# Design review: a minibinder against an Acinetobacter phage head morphogenesis protein

The target was the phage head morphogenesis protein from Acinetobacter.

Target sequence: MNEDEIQQALIDLLTQHNAYLQRLSSSAVNELLVRFDSVTSEALGQLLQQMNDLEDAELAILMSGRYTTPTLKQIQISINDLQQSISVQLPEIMTASSVALTAYEAAYIYRIADKKAPAIDGESLYKQVKRKPYAGGQLVDQIFPNIAQHLRKKIEYVVRDGISNGQTNQQIIQRIKGTKRLKYADGLLNESRNHIDAEVRTARAHVSSVVYSDTWKALGFDYVRDVATLDGRTSLYCASIDGRIQKADGTQKKPPYHRRCRTVQVGCDETGSLSGLRPFVADGRPVRNIPKDERSGKIGQVNANETYAKWFARQDKTFQLNMLGKTRYELYKSGGFTIDKFVDPLSGTKFTIAELRQMDQQAFKELAL

Starting binder sequence: DDDEDELVAILIFLIRLGPPSVQEKLAKKKAKNPKDLVKNFIKVLMEEILDSDDDDDDGIEFYQNFWIGQVILKKLS

Computed backbone of the complex, before any changes:
């Protein structure tokens, strides 16, 4: 293609409304959170009314140690109805968005594989993705039932605890909803909102990971290399596995390795060699939160083959200490620990300080930890 | 040439189904040949990766497509 043909192809793309918005994770999360907020707001209004209807005699019974009254049973029914609303309505939104994503991702594979593919059925492909566990054994269909059950249990506890301790109905609702001053970050509902965001993004990364594995095979690669993000927000597990080479034979481990995982896989040969440069941010803040006059000292590129462990070893004390915390930093600098020793390679979880002490009591004694 | 045309088709497909912000930035850059287009693609994605955080929609897609672009550039060289 020449310059005019390239420019015309790019112009033609700009005039197309695309399926891009329909497959966005934030569009799916926003729609889910709008529905979550709607059903929880209705349930909290109903709960407040029912708590206001508790008679003094019922309150005395509950405060004396009895577990139920007629009005409390109605309150429990309303909390259970909230659980059912979440468990039914949110999966419907998730399914519609995920079908659009799998249709997009499948079109991508067929384009690369020279287009003899059958008609794309995003619903059928999404059903196959749902059968594959991810992020330590999770299944997509478990997300909303688990969130709903967790929220129901916490609301029931707060209501019972608040009544037995003589809290006002406003205090009880405030524990659930949170305070306006803190932008509701201190409420139970905010915890559920954060779980929805994290779980939905992780599940959609799972969809993409399955598809991109096939993309690398279509480009002629028999191996993949794990490529983590070079910054202060990367998990210790992903930092420890950065640069890992696996045969792409269907048995390889695939990201997402944990919630909010940003690790990708890149096609390579058996040497794992990558071309070009990779970006880094020597800070725990996203770039937009770094003052502009500090960015040139914190942002850069390194050889694509430089691993997180090698890059991390060259960072200053402030960065290393913020990433590891005090005890693990001392073990790293003076105790003979490398990044990979802080993580259980089987589970992918960070060893606790107690587990690390048990692994090397002498290092802890020598460092007065 | 058939291999080059295939790689360019992959690149255009990535751009077509990708974010409008990337499409708009690429349309404003001159590219004399497919190699220049892929270099521009990598550069734009680098900017987007650096501006991304954990909650941004496209961070993983930018990162994956950045690496696909690097592979395409190598194959065009």
């Amino acid at each position: 293609m020449n310059e005019d043909e390239i420019q015309q192809a790019l112009i033609d793309l700009l005039t197309q409304h695309n399926a891009y918005l329909q497959r966005l994770s934030s569009s799916a999360v926003n729609e889910l959170l709008v529905r979550f907020d709607s059903v929880t707001s209705e349930a909290l209004g109903q709960l407040l009314q029912q708590m206001n209807d508790l008679e003094d005699a019922e309150l005395a019974i509950l405060m004396s140690g009895r577990y139920t009254t007629p009005t409390l049973k109605q309150i429990q029914i309303s909390i259970n109805d909230l659980q059912q609303s979440i468990s039914v309505q949110l999966p419907e939104i998730m399914t519609a968005s995920s079908v659009a994503l799998t249709a997009y991702e499948a079109a991508y594979i067929y384009r690369i594989a020279d287009k003899k593919a059958p008609a794309i059925d995003g619903e059928s492909l999404y059903k196959q993705v749902k059968r594959k566990p991810y992020a330590g054994g999770q299944l997509v269909d478990q997300i909303f039932p688990n969130i709903a059950q967790h929220l129901r249990k916490k609301i029931e506890y707060v209501v019972r605890d608040g009544i037995s301790n003589g809290q006002t109905n406003q205090q009880i609702i405030q524990r659930i909803k949170g305070t306006k001053r803190l932008k509701y970050a201190d409420g139970l509902l905010n915890e559920s909102r954060n779980h929805i965001d994290a779980e939905v993004r992780t599940a959609r990364a799972h969809v993409s990971s399955v598809v991109y594995s096939d993309t690398w095979k279509a480009l002629g690669f028999d191996y993949v290399r794990d490529v983590a993000t070079l910054d202060g927000r990367t998990s210790l597990y992903c930092a420890s596995i950065d640069g890992r080479i696996q045969k792409a034979d269907g048995t390889q481990k695939k990201p997402p390795y944990h919630r909010r995982c940003r690790t990708v896989q890149v096609g390579c040969d058996e040497t794992g060699s990558l071309s070009g440069l990779r970006p880094f941010v020597a800070d725990g803040r996203p770039v937009r939160n770094i003052p502009k006059d500090e960015r040139s000292g914190k942002i850069g590129q390194v050889n694509a083959n430089e691993t997180y462990a090698k890059w991390f070893a060259r960072q200053d004390k402030t960065f290393q200490l913020n990433m590891l915390g005090k005890t693990r930093y001392e073990l790293y600098k003076s105790g003979g620990f490398t990044i990979d020793k802080f993580v259980d390679p089987l589970s992918g979880t960070k060893f606790t300080i107690a587990e690390l002490r048990q692994m090397d009591q002498q290092a802890f004694k020598e460092l007065a930890l | 040439d058939d291999d080059e045309d295939e790689l360019v088709a992959i690149l255009i497909f990535l751009i077509r189904l990708g974010p409008p912000s990337v499409q708009e930035k690429l349309a404003k850059k001159k590219a004399k040949n497919p190699k220049d287009l892929v270099k521009n693609f990598i550069k734009v994605l680098m900017e987007e990766i650096l501006d991304s955080d954990d909650d941004d929609d496209d961070g993983i897609e930018f990162y994956q497509n950045f690496w696909i672009g690097q592979v395409i550039l190598k194959k065009l060289s």

Every structure and binding outcome described here came from computational prediction, with no experimental measurement.

## Leu37Arg

The first variant, Leu37Arg in the binder's third helix, was predicted to weaken binding relative to the starting design. Leucine had rested against target Ile6, and arginine exchanged that contact for a salt bridge to target Glu3. Binder Ile15 and Arg16 also lost their packing against target Leu13, as did binder Leu26 against target Leu10. The new charge pair probably could not make up for the loosened hydrophobic patch. The starting design remained the running best.

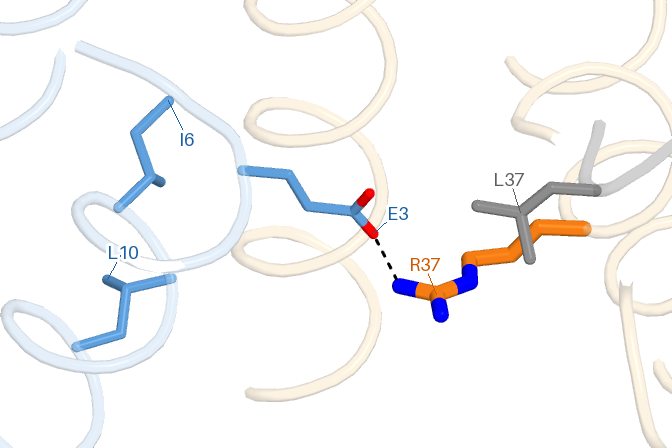
Leu37Arg beside target Glu3, Ile6 and Leu10, with the old side chain in gray, the new one in orange and target residues in blue. Throughout, dashed lines are the polar contacts of just the one model drawn; the text follows the consensus of the predictions, so the two can differ.

## Ile10Ala

Ile10Ala, in the first helix, was predicted to destabilize the complex severely. Isoleucine had lain against target Ile112 and Leu219, whereas the alanine variant could not be placed reliably on the target. There were therefore no new contacts to interpret, but a methyl group was probably too small to fill the space between those nonpolar side chains. Isoleucine was retained.

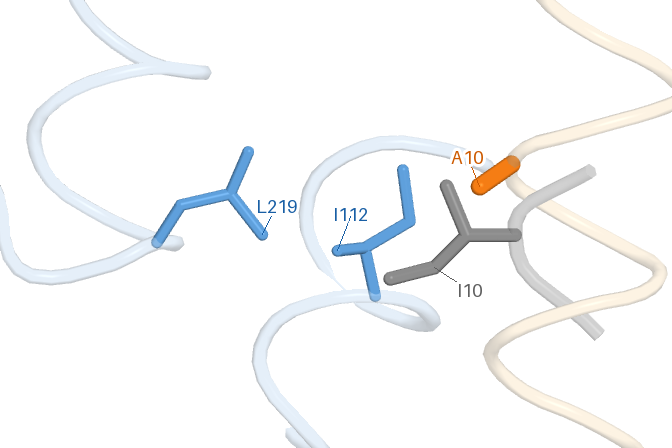
Ile10Ala with target Ile112 and Leu219.

## Glu6Lys

A charge reversal in the same helix, Glu6Lys, was predicted to strengthen binding. Glutamate had only grazed target Ile112, while lysine formed a hydrogen bond to the backbone of target Ala218. Lysine can donate to a backbone carbonyl and a charged glutamate cannot, which may explain the gain. Binder Phe13 also picked up packing against target Ile109 and Val211. This variant became the running best.

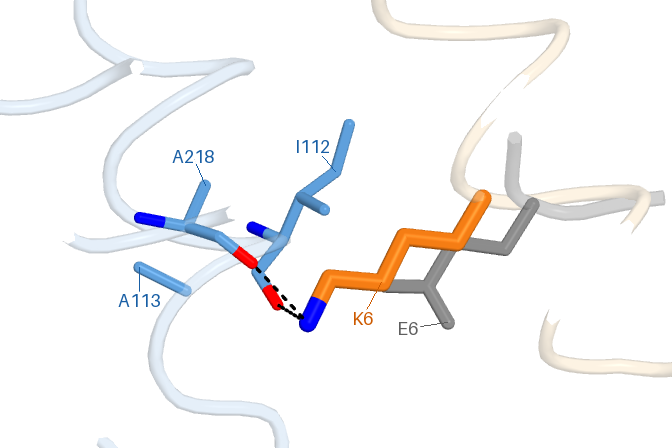
Glu6Lys near target Ile112, Ala113 and Ala218.

## Leu26Asn

In the second helix, Leu26Asn was predicted to weaken binding greatly. Leucine had made a hydrophobic contact with target Leu10, and with asparagine the model found no dependable binding arrangement. The two side chains are fairly close in size, so the likely problem was a polar amide facing a surface that offered it no hydrogen bonds. The change was dropped.

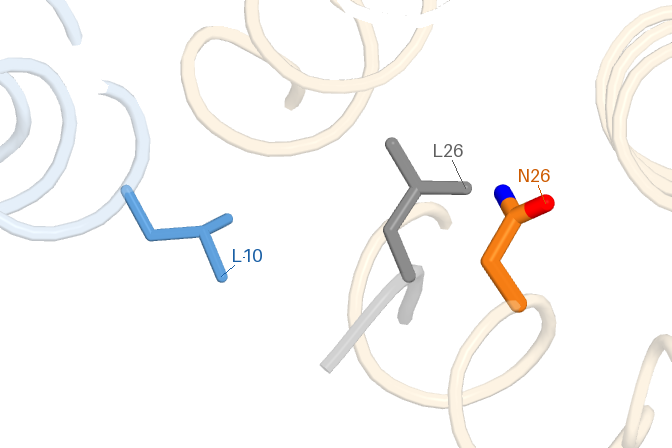
Leu26Asn and target Leu10.

## Tyr63Asp

Tyr63Asp, in the fourth helix, was predicted to destabilize the complex. Tyrosine had packed against target Val227, Val264 and Pro279 and hydrogen-bonded to the backbone of target Ala228. Aspartate merely brushed target Thr229, Arg262 and Val264, and the salt bridge from binder Asp54 to target Arg233 also disappeared. Even with an arginine nearby, a short acid seemed a poor substitute for a ring that supplied both nonpolar surface and a polar tip. Tyrosine stayed.

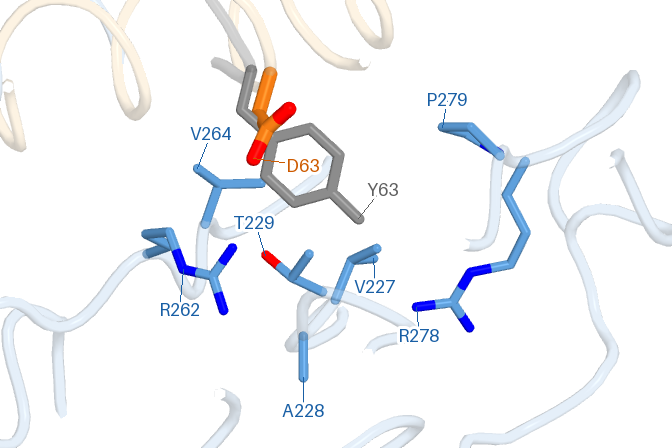
Tyr63Asp among target Val227, Ala228, Thr229, Arg262, Val264 and Pro279.

## Gln23Asp

A large loss of binding strength was predicted for Gln23Asp, in the second helix. Glutamine had leaned on target Asn18 and hydrogen-bonded to it, but the aspartate variant had no trustworthy position on the target. Aspartate is shorter, negatively charged and lacks the amide's donor group. Any of these differences could have mattered, and the running best kept its glutamine.

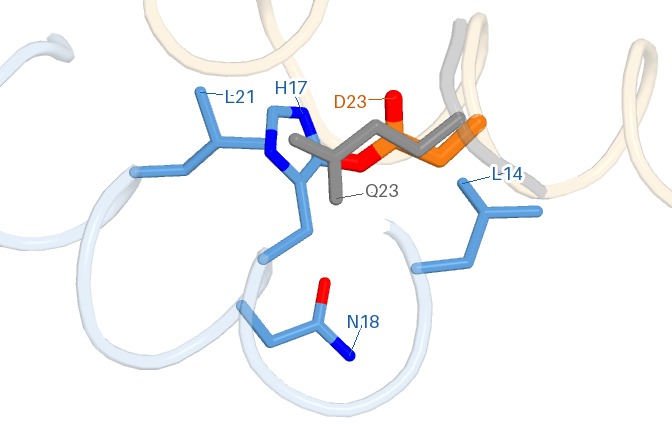
Gln23Asp alongside target Leu14, His17, Asn18 and Leu21.

## Trp67Phe

Trp67Phe put a smaller aromatic ring in the fourth helix and was predicted to stabilize the complex. Tryptophan had touched target Val227, Val266, Leu274, Arg278 and Ala304. Phenylalanine gave up target Leu274 and Ala304, kept the others, and gained target Trp216 and Val264.

The smaller ring apparently fitted better between the target's strand valines and its helical Trp216. Elsewhere, binder Gln23 gained contact with target Leu14, while binder Lys74 and Lys75 lost their packing against target Ser275 and Phe221, respectively. The change joined Glu6Lys in the running best.

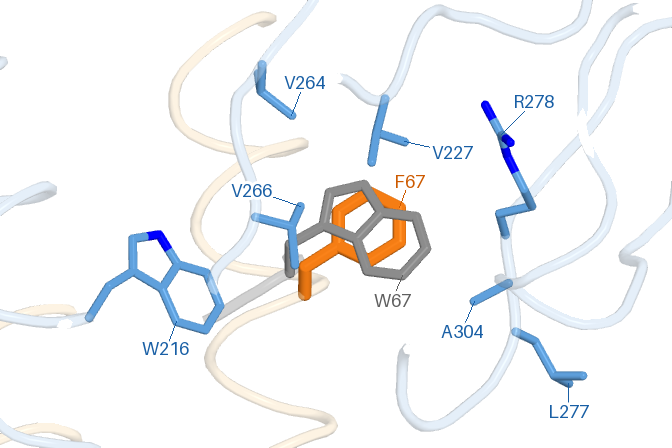
Trp67Phe surrounded by target Trp216, Val227, Val264, Val266, Arg278 and Ala304.

## Met46Phe

Predicted binding was essentially unchanged by Met46Phe, in the third helix. Phenylalanine lay against target Pro279 and Gln301 just as methionine had, suggesting that either nonpolar side chain could cover this surface. New contacts appeared elsewhere, including a salt bridge from binder Asp58 to target Arg204, but brought no clear overall benefit. The change was not carried forward.

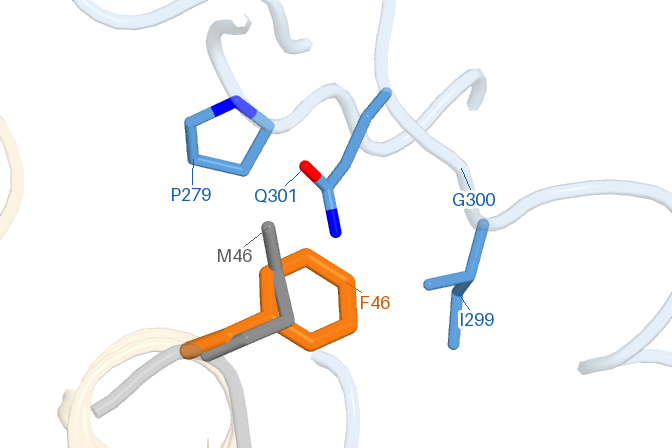
Met46Phe next to target Pro279, Ile299, Gly300 and Gln301.

## Phe67His

Back in the fourth helix, Phe67His was predicted to destabilize the complex sharply. Histidine held on to target Val266 and Arg278 but lost phenylalanine's contacts with target Trp216, Val227 and Val264. One turn away, binder Tyr63 lost its packing against target Val227 and its hydrogen bond to the target Ala228 backbone. Together with Trp67Phe, this suggested a site that suited a medium-sized nonpolar ring, with histidine too small or too polar. Phenylalanine was kept.

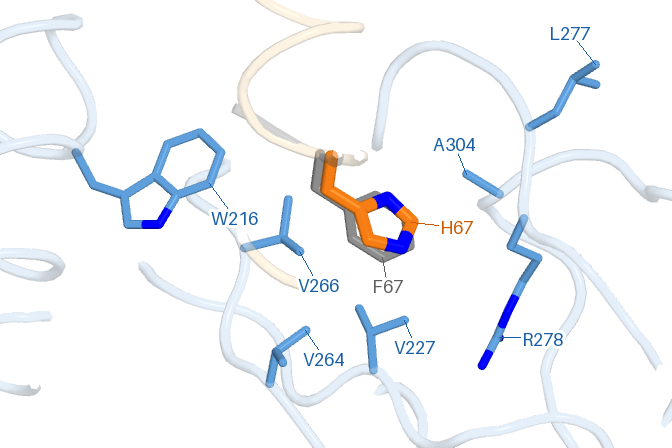
Phe67His with target Trp216, Val227, Val264, Val266 and Arg278.

## Ile12Phe and Leu17Met

Ile12Phe and Leu17Met, made together in the first helix, were predicted to strengthen binding. Binder Ile12 had scarcely reached target Leu13, whereas phenylalanine packed against target Met1, Ala9 and Leu10. Binder Leu17 had rested on target Arg23, and methionine instead met target Leu101 and Tyr104.

Both new side chains thus found largely hydrophobic partners, a plausible source of the gain, although neither was tested alone and the credit could not be divided. Farther away, binder Asp57 gained packing against target Arg201 and binder Glu61 formed a salt bridge to target Arg204, while binder Pro19 and Pro20 left target Tyr20. Both changes entered the running best.

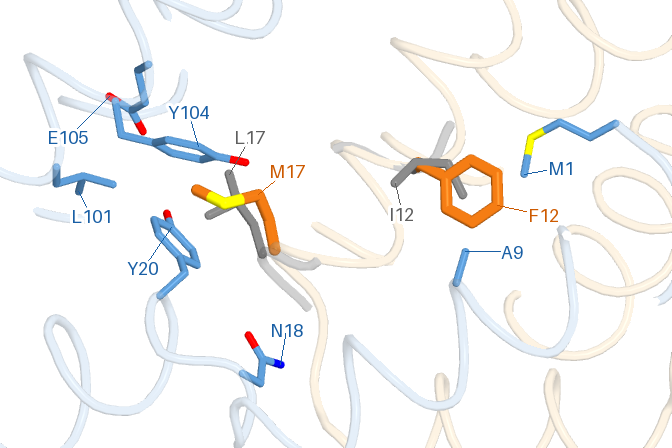
Ile12Phe and Leu17Met with target residues including Met1, Ala9, Tyr20, Leu101 and Tyr104.

## Met46His

With Met46His in the third helix, binding was predicted to weaken. Histidine preserved methionine's packing against target Pro279 and Gln301 and added a hydrogen bond to the latter, so the local contacts did not explain the result. Because phenylalanine had been tolerated here, the cost of partly burying a polar ring was one possible cause. Binder Asp57 also lost its packing against target Arg201. Methionine remained.

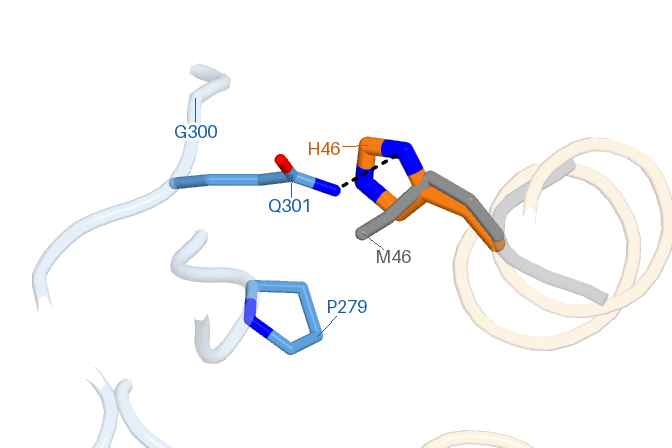
Met46His beside target Pro279, Gly300 and Gln301.

## Asp56Pro

Asp56Pro, in the acidic loop before the fourth helix, was predicted to destabilize the complex. Aspartate had made no consistent contact with the target, and proline gained one with target Arg260. However, binder Asp57 no longer packed against target Arg201, and the salt bridge from binder Glu61 to target Arg204 was lost. Proline may have restricted the backbone that positioned these neighbors, and removing a negative charge near the target's arginines may also have hurt. The running best was unchanged.

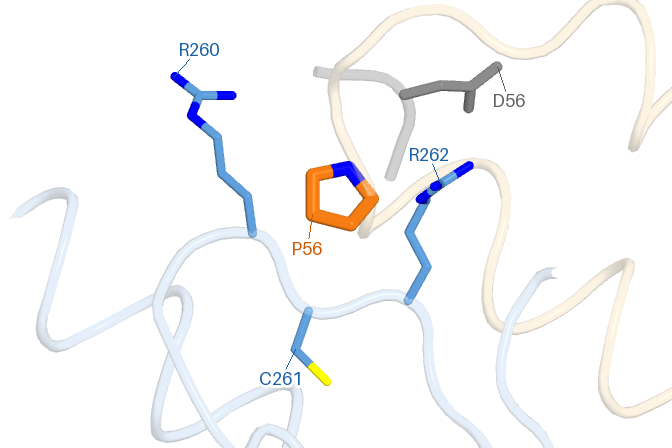
Asp56Pro near target Arg260, Cys261 and Arg262, with the old binder superimposed on the new pose.

## Ile68Met

The fourth-helix change Ile68Met was predicted to weaken binding. Methionine kept isoleucine's contacts with target Tyr212, Thr215 and Trp216 and extended to target Leu219, but the adjacent binder Phe67 lost contact with target Trp216. The longer, more flexible side chain may have disturbed its neighbor's fit or been more costly to hold in place. Isoleucine was retained.

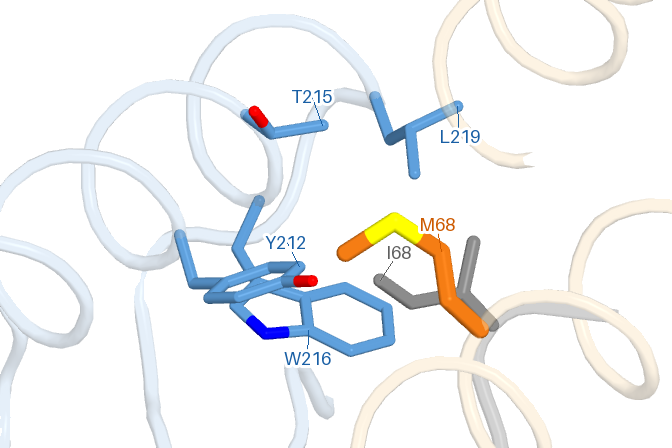
Ile68Met against target Tyr212, Thr215, Trp216 and Leu219.

## Ile10Leu

Ile10Leu exchanged one isomer for another in the first helix and was predicted to weaken binding greatly. In the running best, isoleucine touched target Tyr108, Ile112, Thr215 and Leu219, and leucine kept all but Tyr108. Binder Phe13 also lost target Val211, and binder Glu61 lost its salt bridge to target Arg204.

These shifts looked modest beside so large an effect. Since alanine had also fared very poorly, the position seemed to depend on isoleucine's branching as well as its bulk. The change was discarded.

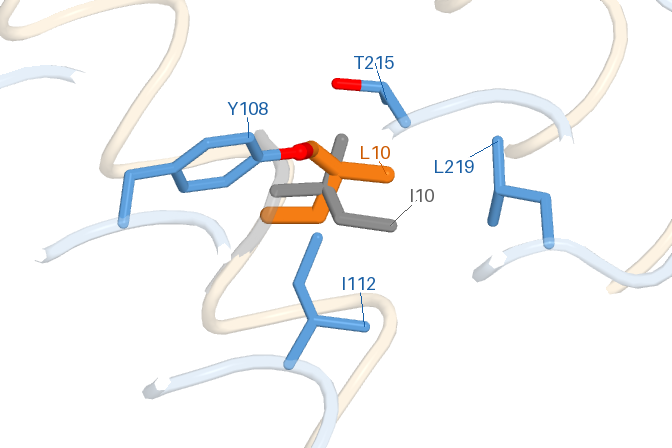
Ile10Leu among target Tyr108, Ile112, Thr215 and Leu219.

## The final design

The best design overall carried Glu6Lys, Ile12Phe, Leu17Met and Trp67Phe, and was predicted to form a far more stable complex than the starting design.

Final binder sequence: DDDEDKLVAILFFLIRMGPPSVQEKLAKKKAKNPKDLVKNFIKVLMEEILDSDDDDDDGIEFYQNFFIGQVILKKLS

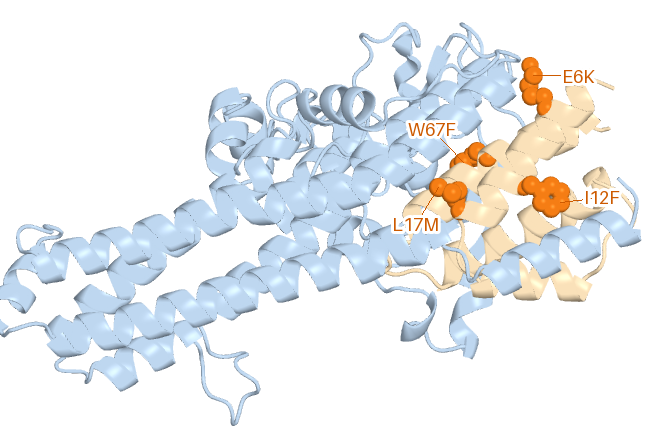
The whole final complex, with the target in pale blue, the binder in pale orange and the side chains that differ from the start as orange spheres.

## What the predictions favored for this target

Against the target's helices, the predictions favored closely fitted hydrophobic side chains. Binder position 10 preferred isoleucine, facing target Tyr108, Ile112, Thr215 and Leu219. Binder Leu26 and Leu37 covered target Leu10 and Ile6, and binder Phe12 and Met17 were favored as a pair. In the binder's fourth helix, the preferred set was Tyr63, Phe67 and Ile68, spanning target Trp216 and the strand valines 227, 264 and 266. Binder position 46 accepted methionine or phenylalanine over target Pro279.

Among the binder's polar positions, lysine was favored over glutamate at 6, and glutamine over aspartate at 23. In the final model, binder Asp53, Asp54 and Asp57 paired with target Arg288, Arg233 and Arg201, respectively, and binder Asp58 and Glu61 with target Arg204, although none of these acids was itself varied.

The predictions argued against polar or charged replacements at binder positions 26, 37, 46, 63 and 67, proline at 56, and substitutes for the isoleucines at 10 and 68. An added salt bridge, hydrogen bond or packing contact was often not enough to improve predicted binding, particularly when it brought polarity to a nonpolar site or cost neighboring residues their fit.